# A minibinder against a bacterial plasmid stabilization protein

A phenylalanine on an exposed strand marks the centre of this binding site, with a binder strand running alongside it and a binder helix resting against its ring. It belongs to the target, a bacterial plasmid stabilization system protein. All structures and shifts in binding described here come from computation, and none has been checked by experiment.

Target sequence: MKYQLTFTQSAELDLAYFETSVRRVIVDAIKKYLTVDANVPTKRRKQLRENELAPWELRVGIYRVFYEFENETIVKIVSIGYKDHNDLYIQGEKVEL

Starting binder: QRVRKRGANLYVVRVRNKRTGEITYIIALVYRDENGEPHFSFAESDTPEVPEQFHPLDDDPEDPEFLPFLRRFLYLLLGDDPDIEYSVEFRN

Co-folded model of the target and the binder:
Amino acid sequence: MKYQLTFTQSAELDLAYFETSVRRVIVDAIKKYLTVDANVPTKRRKQLRENELAPWELRVGIYRVFYEFENETIVKIVSIGYKDHNDLYIQGEKVEL
Amino acid sequence: QRVRKRGANLYVVRVRNKRTGEITYIIALVYRDENGEPHFSFAESDTPEVPEQFHPLDDDPEDPEFLPFLRRFLYLLLGDDPDIEYSVEFRN
Repeated sequence: MKYQLTFTQSAELDLAYFETSVRRVIVDAIKKYLTVDANVPTKRRKQLRENELAPWELRVGIYRVFYEFENETIVKIVSIGYKDHNDLYIQGEKVEL
Repeated sequence: QRVRKRGANLYVVRVRNKRTGEITYIIALVYRDENGEPHFSFAESDTPEVPEQFHPLDDDPEDPEFLPFLRRFLYLLLGDDPDIEYSVEFRN
């Protein structure tokens, strides 16, 4: 299943938090893993229990890309963060799921 | 369904790798959600042709906030790679 990507302004700000090399890694992973079969769980793509961020996450090393389906053909990137000692941070602030 | 949105602005971004001569395109639709927050949807392509799902619903004038928002995100997407140059064309 092919998907188009949509980014929110919030996701833009989250992404801007990272250094250029990290942003390239995250963006490359989004394009590689979320434009085809984003609705298929894998080691990298996990469906999450109910939470305030998003129903899905993409794992990229320590980084986490939170996404949802806007419709059958569109993946919406809603938040981007990182894990440090099992805690999630978005724009440097700890977030609880 | 479709990416078509009211008040949307359509941009075609031509991306050239100066070292290899490779050209690719980003077809981008910029619009506001129900809270007025800018969003963009995009697809990468080998041609500048605009996919049917990216055509705006109306022939809306260019929102002055949209190009700056798109350029910020293009910087994040493409990085500061000295071999990459790009141009942006408003297509509504």

The binder's third strand pairs with the target strand: binder Pro38, Phe40 and Phe42 form backbone hydrogen bonds with target Gln9, Phe7 and Leu5, respectively. Each variant mutates the parent, meaning the best binder so far, and is compared with it.

## The paired strand and the helix beside it

Variant 1 combines Tyr31 to Leu, Phe40 to Trp and Leu76 to Val. In the parent, Tyr31 on the second strand grazes target Thr6 and Glu70, Phe40 lies against target Phe7, and the helix residue Leu76 meets target Glu12, Ala16 and Arg23. Predicted affinity decreases sharply. No reliable bound arrangement emerges, so the cause is open: tryptophan may crowd the strand, valine may weaken the helix packing, or the tyrosine may be missed.

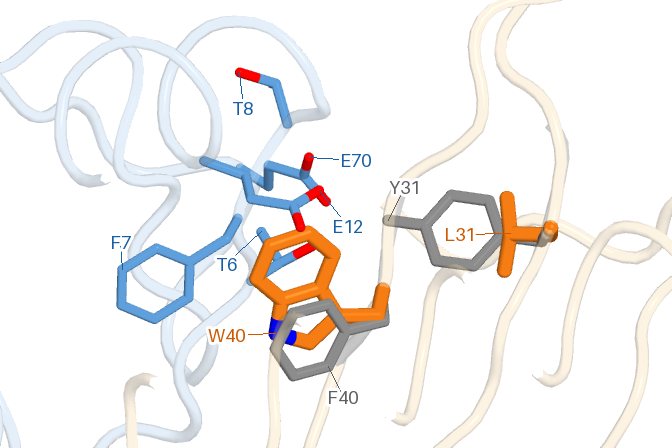
Phe40 to Trp and Tyr31 to Leu, with old side chains in gray, new ones in orange, and target Thr6, Phe7, Thr8, Glu12 and Glu70 in blue. Only one of the repeated predictions is pictured each time, with dashes for its possible hydrogen bonds; the description keeps to bonds found in a majority of the models.

Variant 2 changes Leu77 to Met, where the binder helix touches target Val27. The modelled interaction is essentially unchanged, and the parent stays. Methionine also reaches Val27, suggesting that either hydrophobic side chain serves, although binder Val3 loses contact with target Ile74, and binder Phe73 with target Leu15.

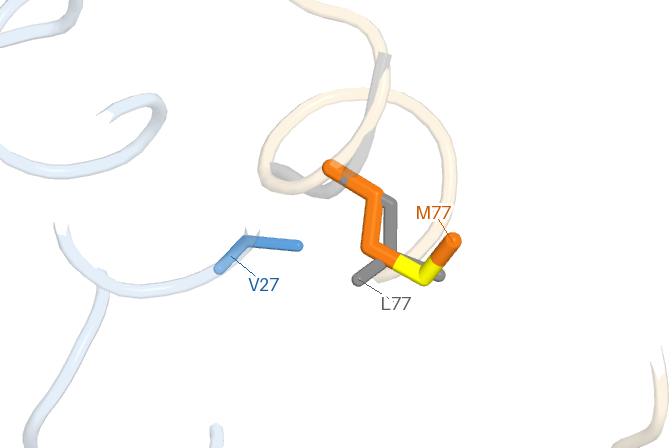
Leu77 to Met beside target Val27.

Variant 3 carries His39 to Asn, Ser41 to Asn and Tyr75 to Trp. His39 rests on target Thr6 and Thr8, Ser41 hydrogen-bonds to that same Thr6, and Tyr75 in the helix brushes target Arg23. This variant is predicted to bind far more weakly. Its placement on the target is too uncertain to read contacts from, and no single mutation can be blamed.

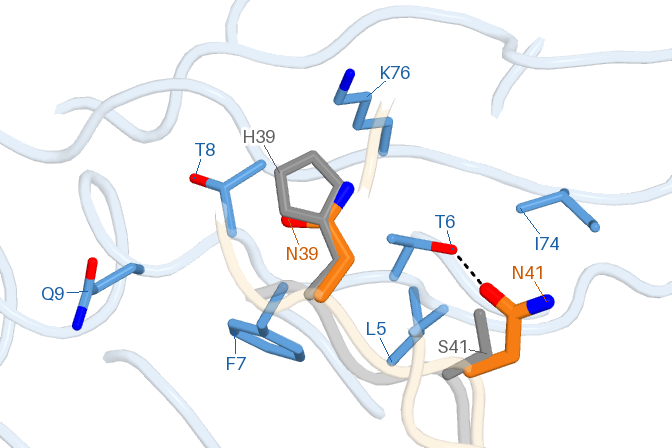
His39 to Asn and Ser41 to Asn, with target residues including Thr6, Thr8 and Ile74.

Variant 4 mutates Phe40 to Val, replacing the ring that leans on target Phe7. Predicted affinity increases, and this becomes the parent. Val40 keeps the backbone pairing but gives up the side-chain packing, and binder Phe73 leaves target Leu15. Lost contacts do not explain a gain; perhaps a compact, beta-branched residue favors the strand and fits more easily.

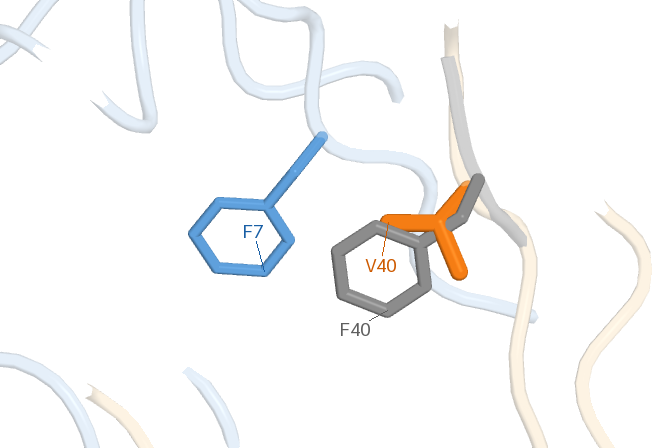
Phe40 to Val opposite target Phe7.

## The helix and the loop after it

Variant 5 changes Arg72 to Trp, at a helix position that forms a salt bridge with target Glu12. The mutation is predicted to destabilize the complex and is dropped. Trp72 settles against target Ala16 and binder Phe73 gains contact with target Glu12, but this packing apparently cannot replace the charge pair.

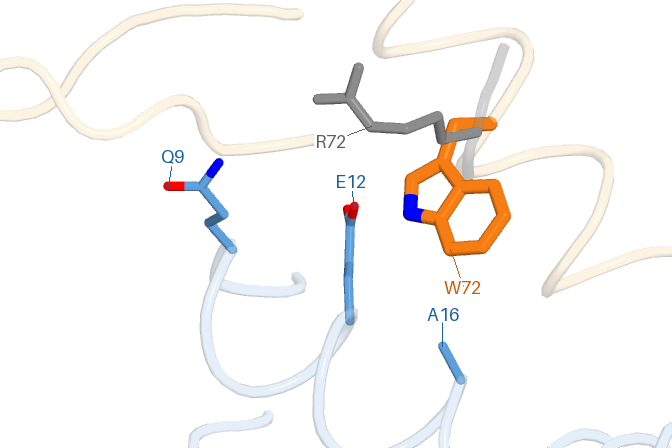
Arg72 to Trp near target Gln9, Glu12 and Ala16.

Variant 6 takes Asp80 to Arg, reversing the charge of a loop residue that only skims target Thr20 in this parent. The modelled interaction gets weaker, so Asp80 stays. Arg80 makes a glancing contact with target Arg24. With target Arg23 also nearby, repulsion between positive charges is a plausible cause.

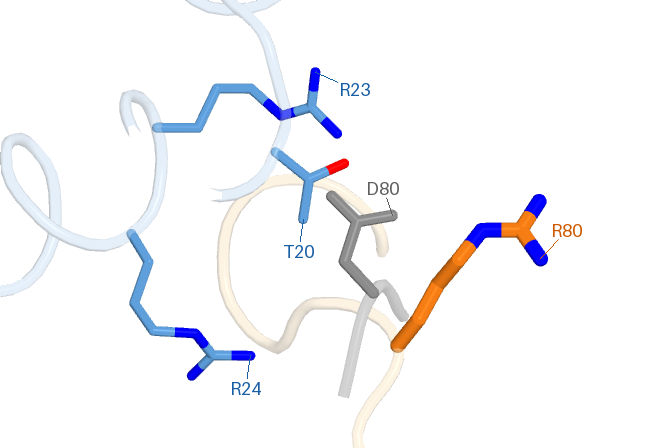
Asp80 to Arg near target Thr20, Arg23 and Arg24.

## Along the third strand

Variant 7 makes His39 to Asn alone. The parent's histidine touches target Thr6, Thr8 and Lys76. The variant is predicted to bind more tightly and is carried forward. Asn39 keeps both threonines but not the lysine, while binder Ser41 gains target Gln4 and binder Val3 loses target Ile74. A smaller polar group may suit the threonine surface. This also suggests that the loss in variant 3 arises from its other mutations or from the combination.

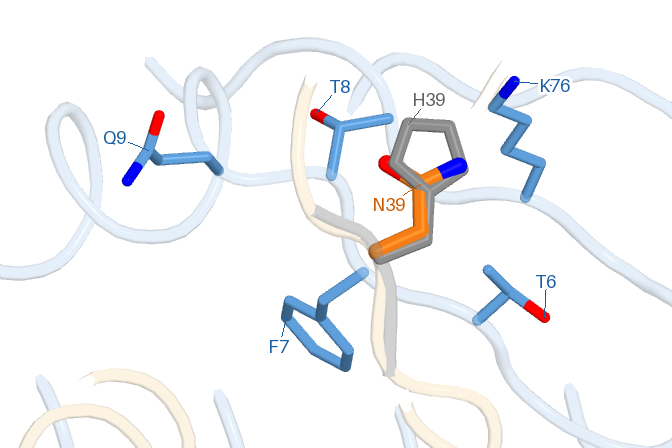
His39 to Asn, with target residues including Thr6, Thr8 and Lys76.

In variant 8, Phe42 to Leu replaces a ring packed against target Leu5 and Phe7. Predicted affinity holds about level, and Phe42 is retained. Leucine preserves the backbone bond to Leu5 and the contact with Phe7 but no longer packs against Leu5, and binder Ser41 slips away from target Gln4. An aromatic ring seems dispensable here.

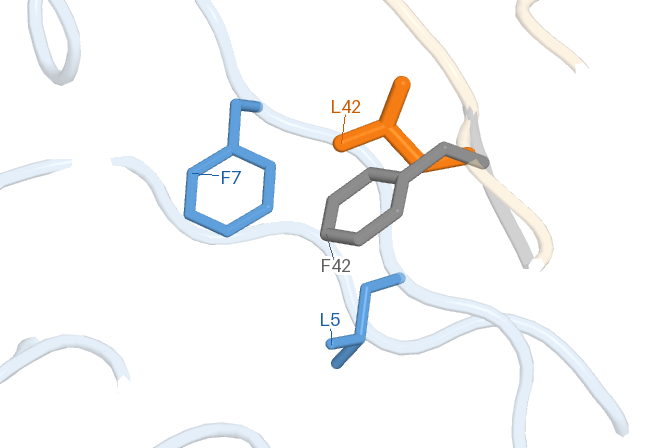
Phe42 to Leu beside target Leu5 and Phe7.

Variant 9 changes Val40 to Gln, at the position whose backbone pairs with target Phe7. The modelled interaction gets much weaker, and valine stays. Gln40 keeps the pairing and adds a hydrogen bond to target Glu12. However, binder Pro38 loses both its backbone bond and its packing with target Gln9, and binder Asn39 loses target Thr8. The long polar side chain probably makes its new bond at the cost of loosening that end of the strand.

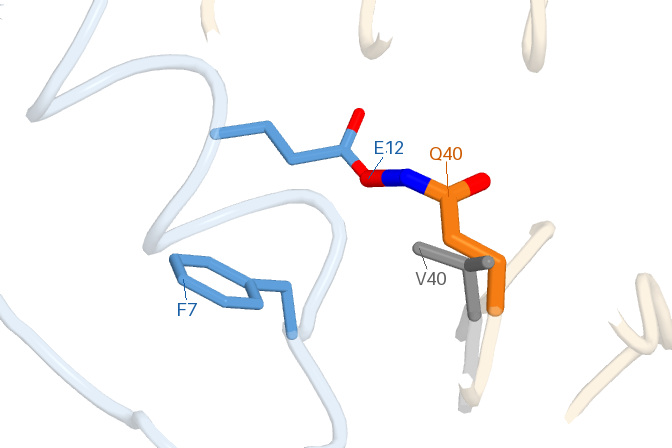
Val40 to Gln with target Phe7 and Glu12.

Variant 10 mutates Pro38 to Leu. The proline lies against target Gln9 and shares a backbone hydrogen bond with it. This change is predicted to stabilize the complex, giving a new parent. Leucine keeps both interactions, while binder Val3 regains target Ile74 and binder Ser41 loses target Gln4. Proline's ring restricts the backbone, so removing it may allow a more regular strand.

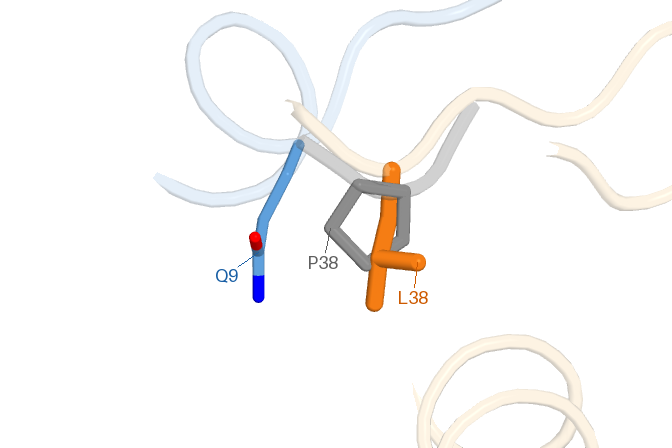
Pro38 to Leu beside target Gln9.

Variant 11 joins Val3 to Arg, Leu38 to Pro and Ser41 to Thr. In the parent, the loop residue Val3 touches target Ile74, Leu38 pairs with target Gln9, and Ser41 hydrogen-bonds to target Thr6. Predicted affinity decreases, and the set is discarded. Arg3 finds no lasting partner, while Pro38 and Thr41 keep their positions' contacts. The returning proline is a reasonable suspect given variant 10, but the lost hydrophobic contact may also matter.

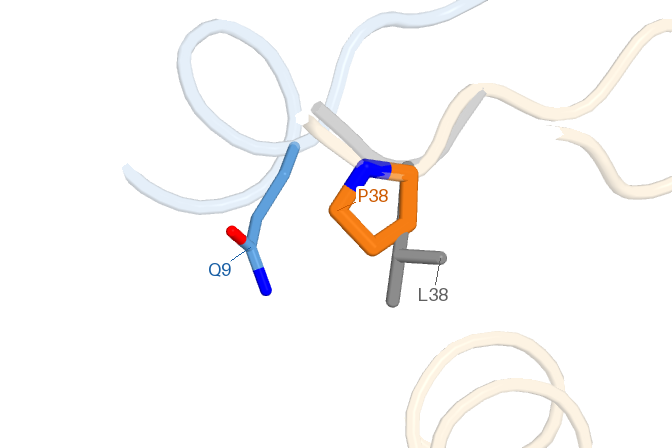
Leu38 to Pro beside target Gln9.

## Around target Gln4, Leu5 and Thr6

Variant 12 changes Ala43 to Lys, on the third strand in faint contact with target Gln4. Predicted binding is much the same, so alanine stays. Lysine also only grazes Gln4, and its added length and charge appear to find no partner.

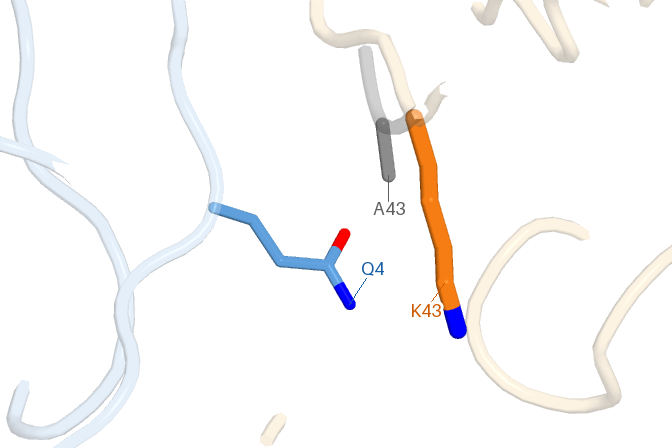
Ala43 to Lys near target Gln4.

Variant 13 takes Gln53 to Glu, in a binder loop that rests against target Gln4. The modelled interaction is about as strong as before, and the parent is kept. Glu53 hydrogen-bonds to Gln4 in place of the packing, which may be an even trade where water competes for polar groups.

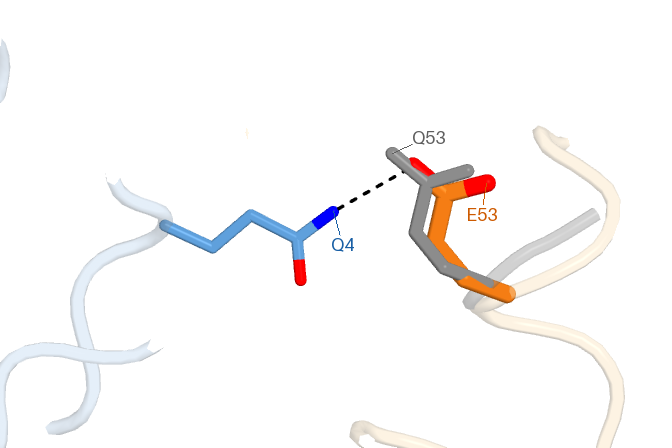
Gln53 to Glu near target Gln4.

Variant 14 mutates Phe42 to Tyr, adding a hydroxyl to the ring that meets target Leu5 and Phe7. Predicted affinity shows no clear change, and the mutation is not adopted. Tyrosine keeps the backbone bond and both packing contacts. Together with the leucine result, this suggests that several large, mostly hydrophobic side chains fit.

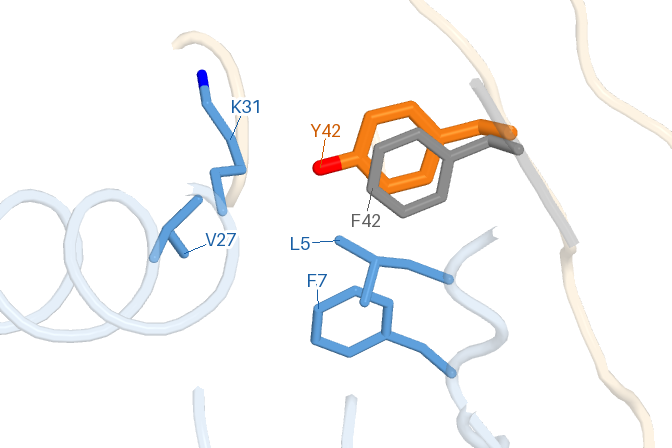
Phe42 to Tyr among target Leu5, Phe7, Val27 and Lys31.

Variant 15 combines Ser41 to Thr, Gln53 to Glu and Asp60 to Val. Ser41 hydrogen-bonds to target Thr6, Gln53 touches target Gln4, and the loop residue Asp60 has no persistent target contact. The combination is predicted to bind more tightly and becomes the parent. Thr41 keeps the hydrogen bond, Glu53 only brushes Gln4, and Val60 stays off the interface. Elsewhere, binder Arg2 gains a backbone hydrogen bond to target Asn71, and binder Val3 reaches target Gln4. Threonine's preference for strands may help, but it is never tried alone, and Glu53 alone is neutral, so the credit belongs to the set.

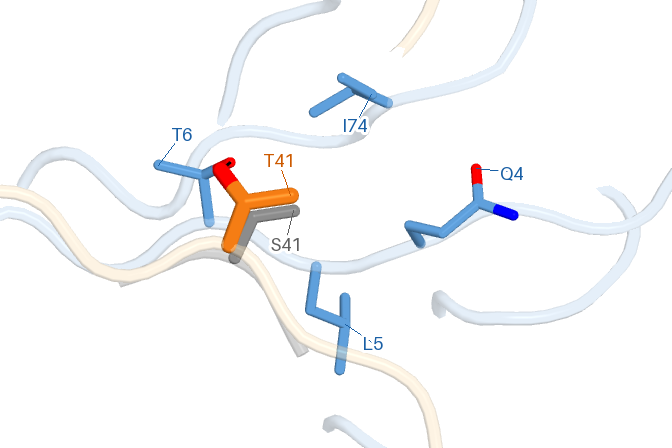
Ser41 to Thr with target Gln4, Leu5, Thr6 and Ile74.

## The rim near target Glu70 to Glu72

Variant 16 changes Tyr31 to His, where the binder's second strand lightly meets target Thr6 and Glu70. The predicted stability of the complex is about the same, and tyrosine stays. Histidine makes no sustained contact with the target, which suggests that the original contacts contribute little.

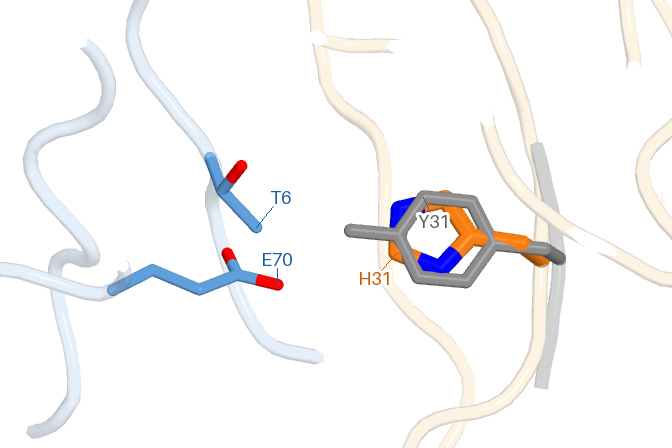
Tyr31 to His near target Thr6 and Glu70.

Variant 17 mutates Arg2 to His. This loop arginine has a backbone hydrogen bond to target Asn71 and a salt bridge with target Glu72. Predicted affinity hardly moves, leaving the parent in place. Histidine retains the backbone bond without the salt bridge, so this charge pair, probably exposed to solvent, seems to matter little.

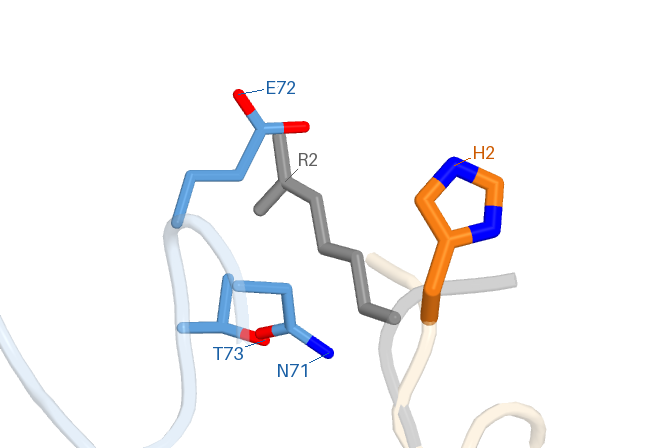
Arg2 to His beside target Asn71, Glu72 and Thr73.

## The whole interface

The best design is variant 15, which is predicted to bind far more tightly than the start. It carries Pro38 to Leu, His39 to Asn, Phe40 to Val, Ser41 to Thr, Gln53 to Glu and Asp60 to Val.

Final binder: QRVRKRGANLYVVRVRNKRTGEITYIIALVYRDENGELNVTFAESDTPEVPEEFHPLDDVPEDPEFLPFLRRFLYLLLGDDPDIEYSVEFRN

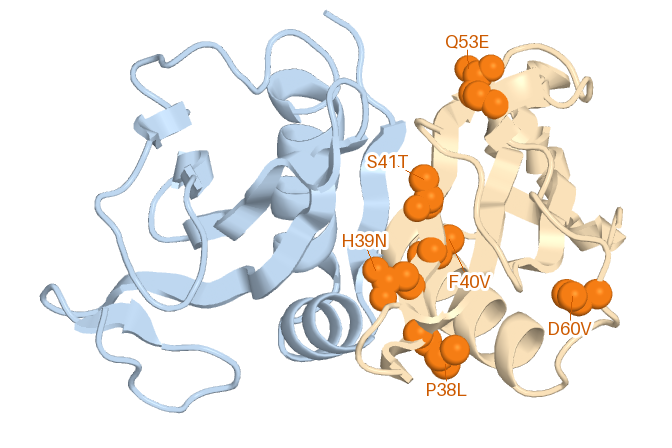
The final complex, with the target in pale blue, the binder in pale orange and side chains that differ from the start as orange spheres.

The predictions favor a binder strand whose positions 38, 40 and 42 pair through the backbone with target Gln9, Phe7 and Leu5. They prefer leucine over proline at 38 and compact, hydrophobic valine at 40, while 42 accepts phenylalanine, tyrosine or leucine. Between these, small polar side chains suit target Thr6 and Thr8: asparagine at 39 and a hydroxyl-bearing residue at 41.

Beside the strand, the models favor binder Arg72 paired with target Glu12. The best design also keeps hydrophobic helix contacts through Phe69, Phe73 and Leu76, although none is varied alone. Binder positions 2, 31, 43, 53 and 77 tolerate the single substitutions tried.

The predictions argue against a bulky ring or long polar side chain at binder position 40, trading the salt bridge at 72 for aromatic packing, and placing a positive charge at 80 near the target's arginines. On this target, they favor intact strand pairing over an extra side-chain contact.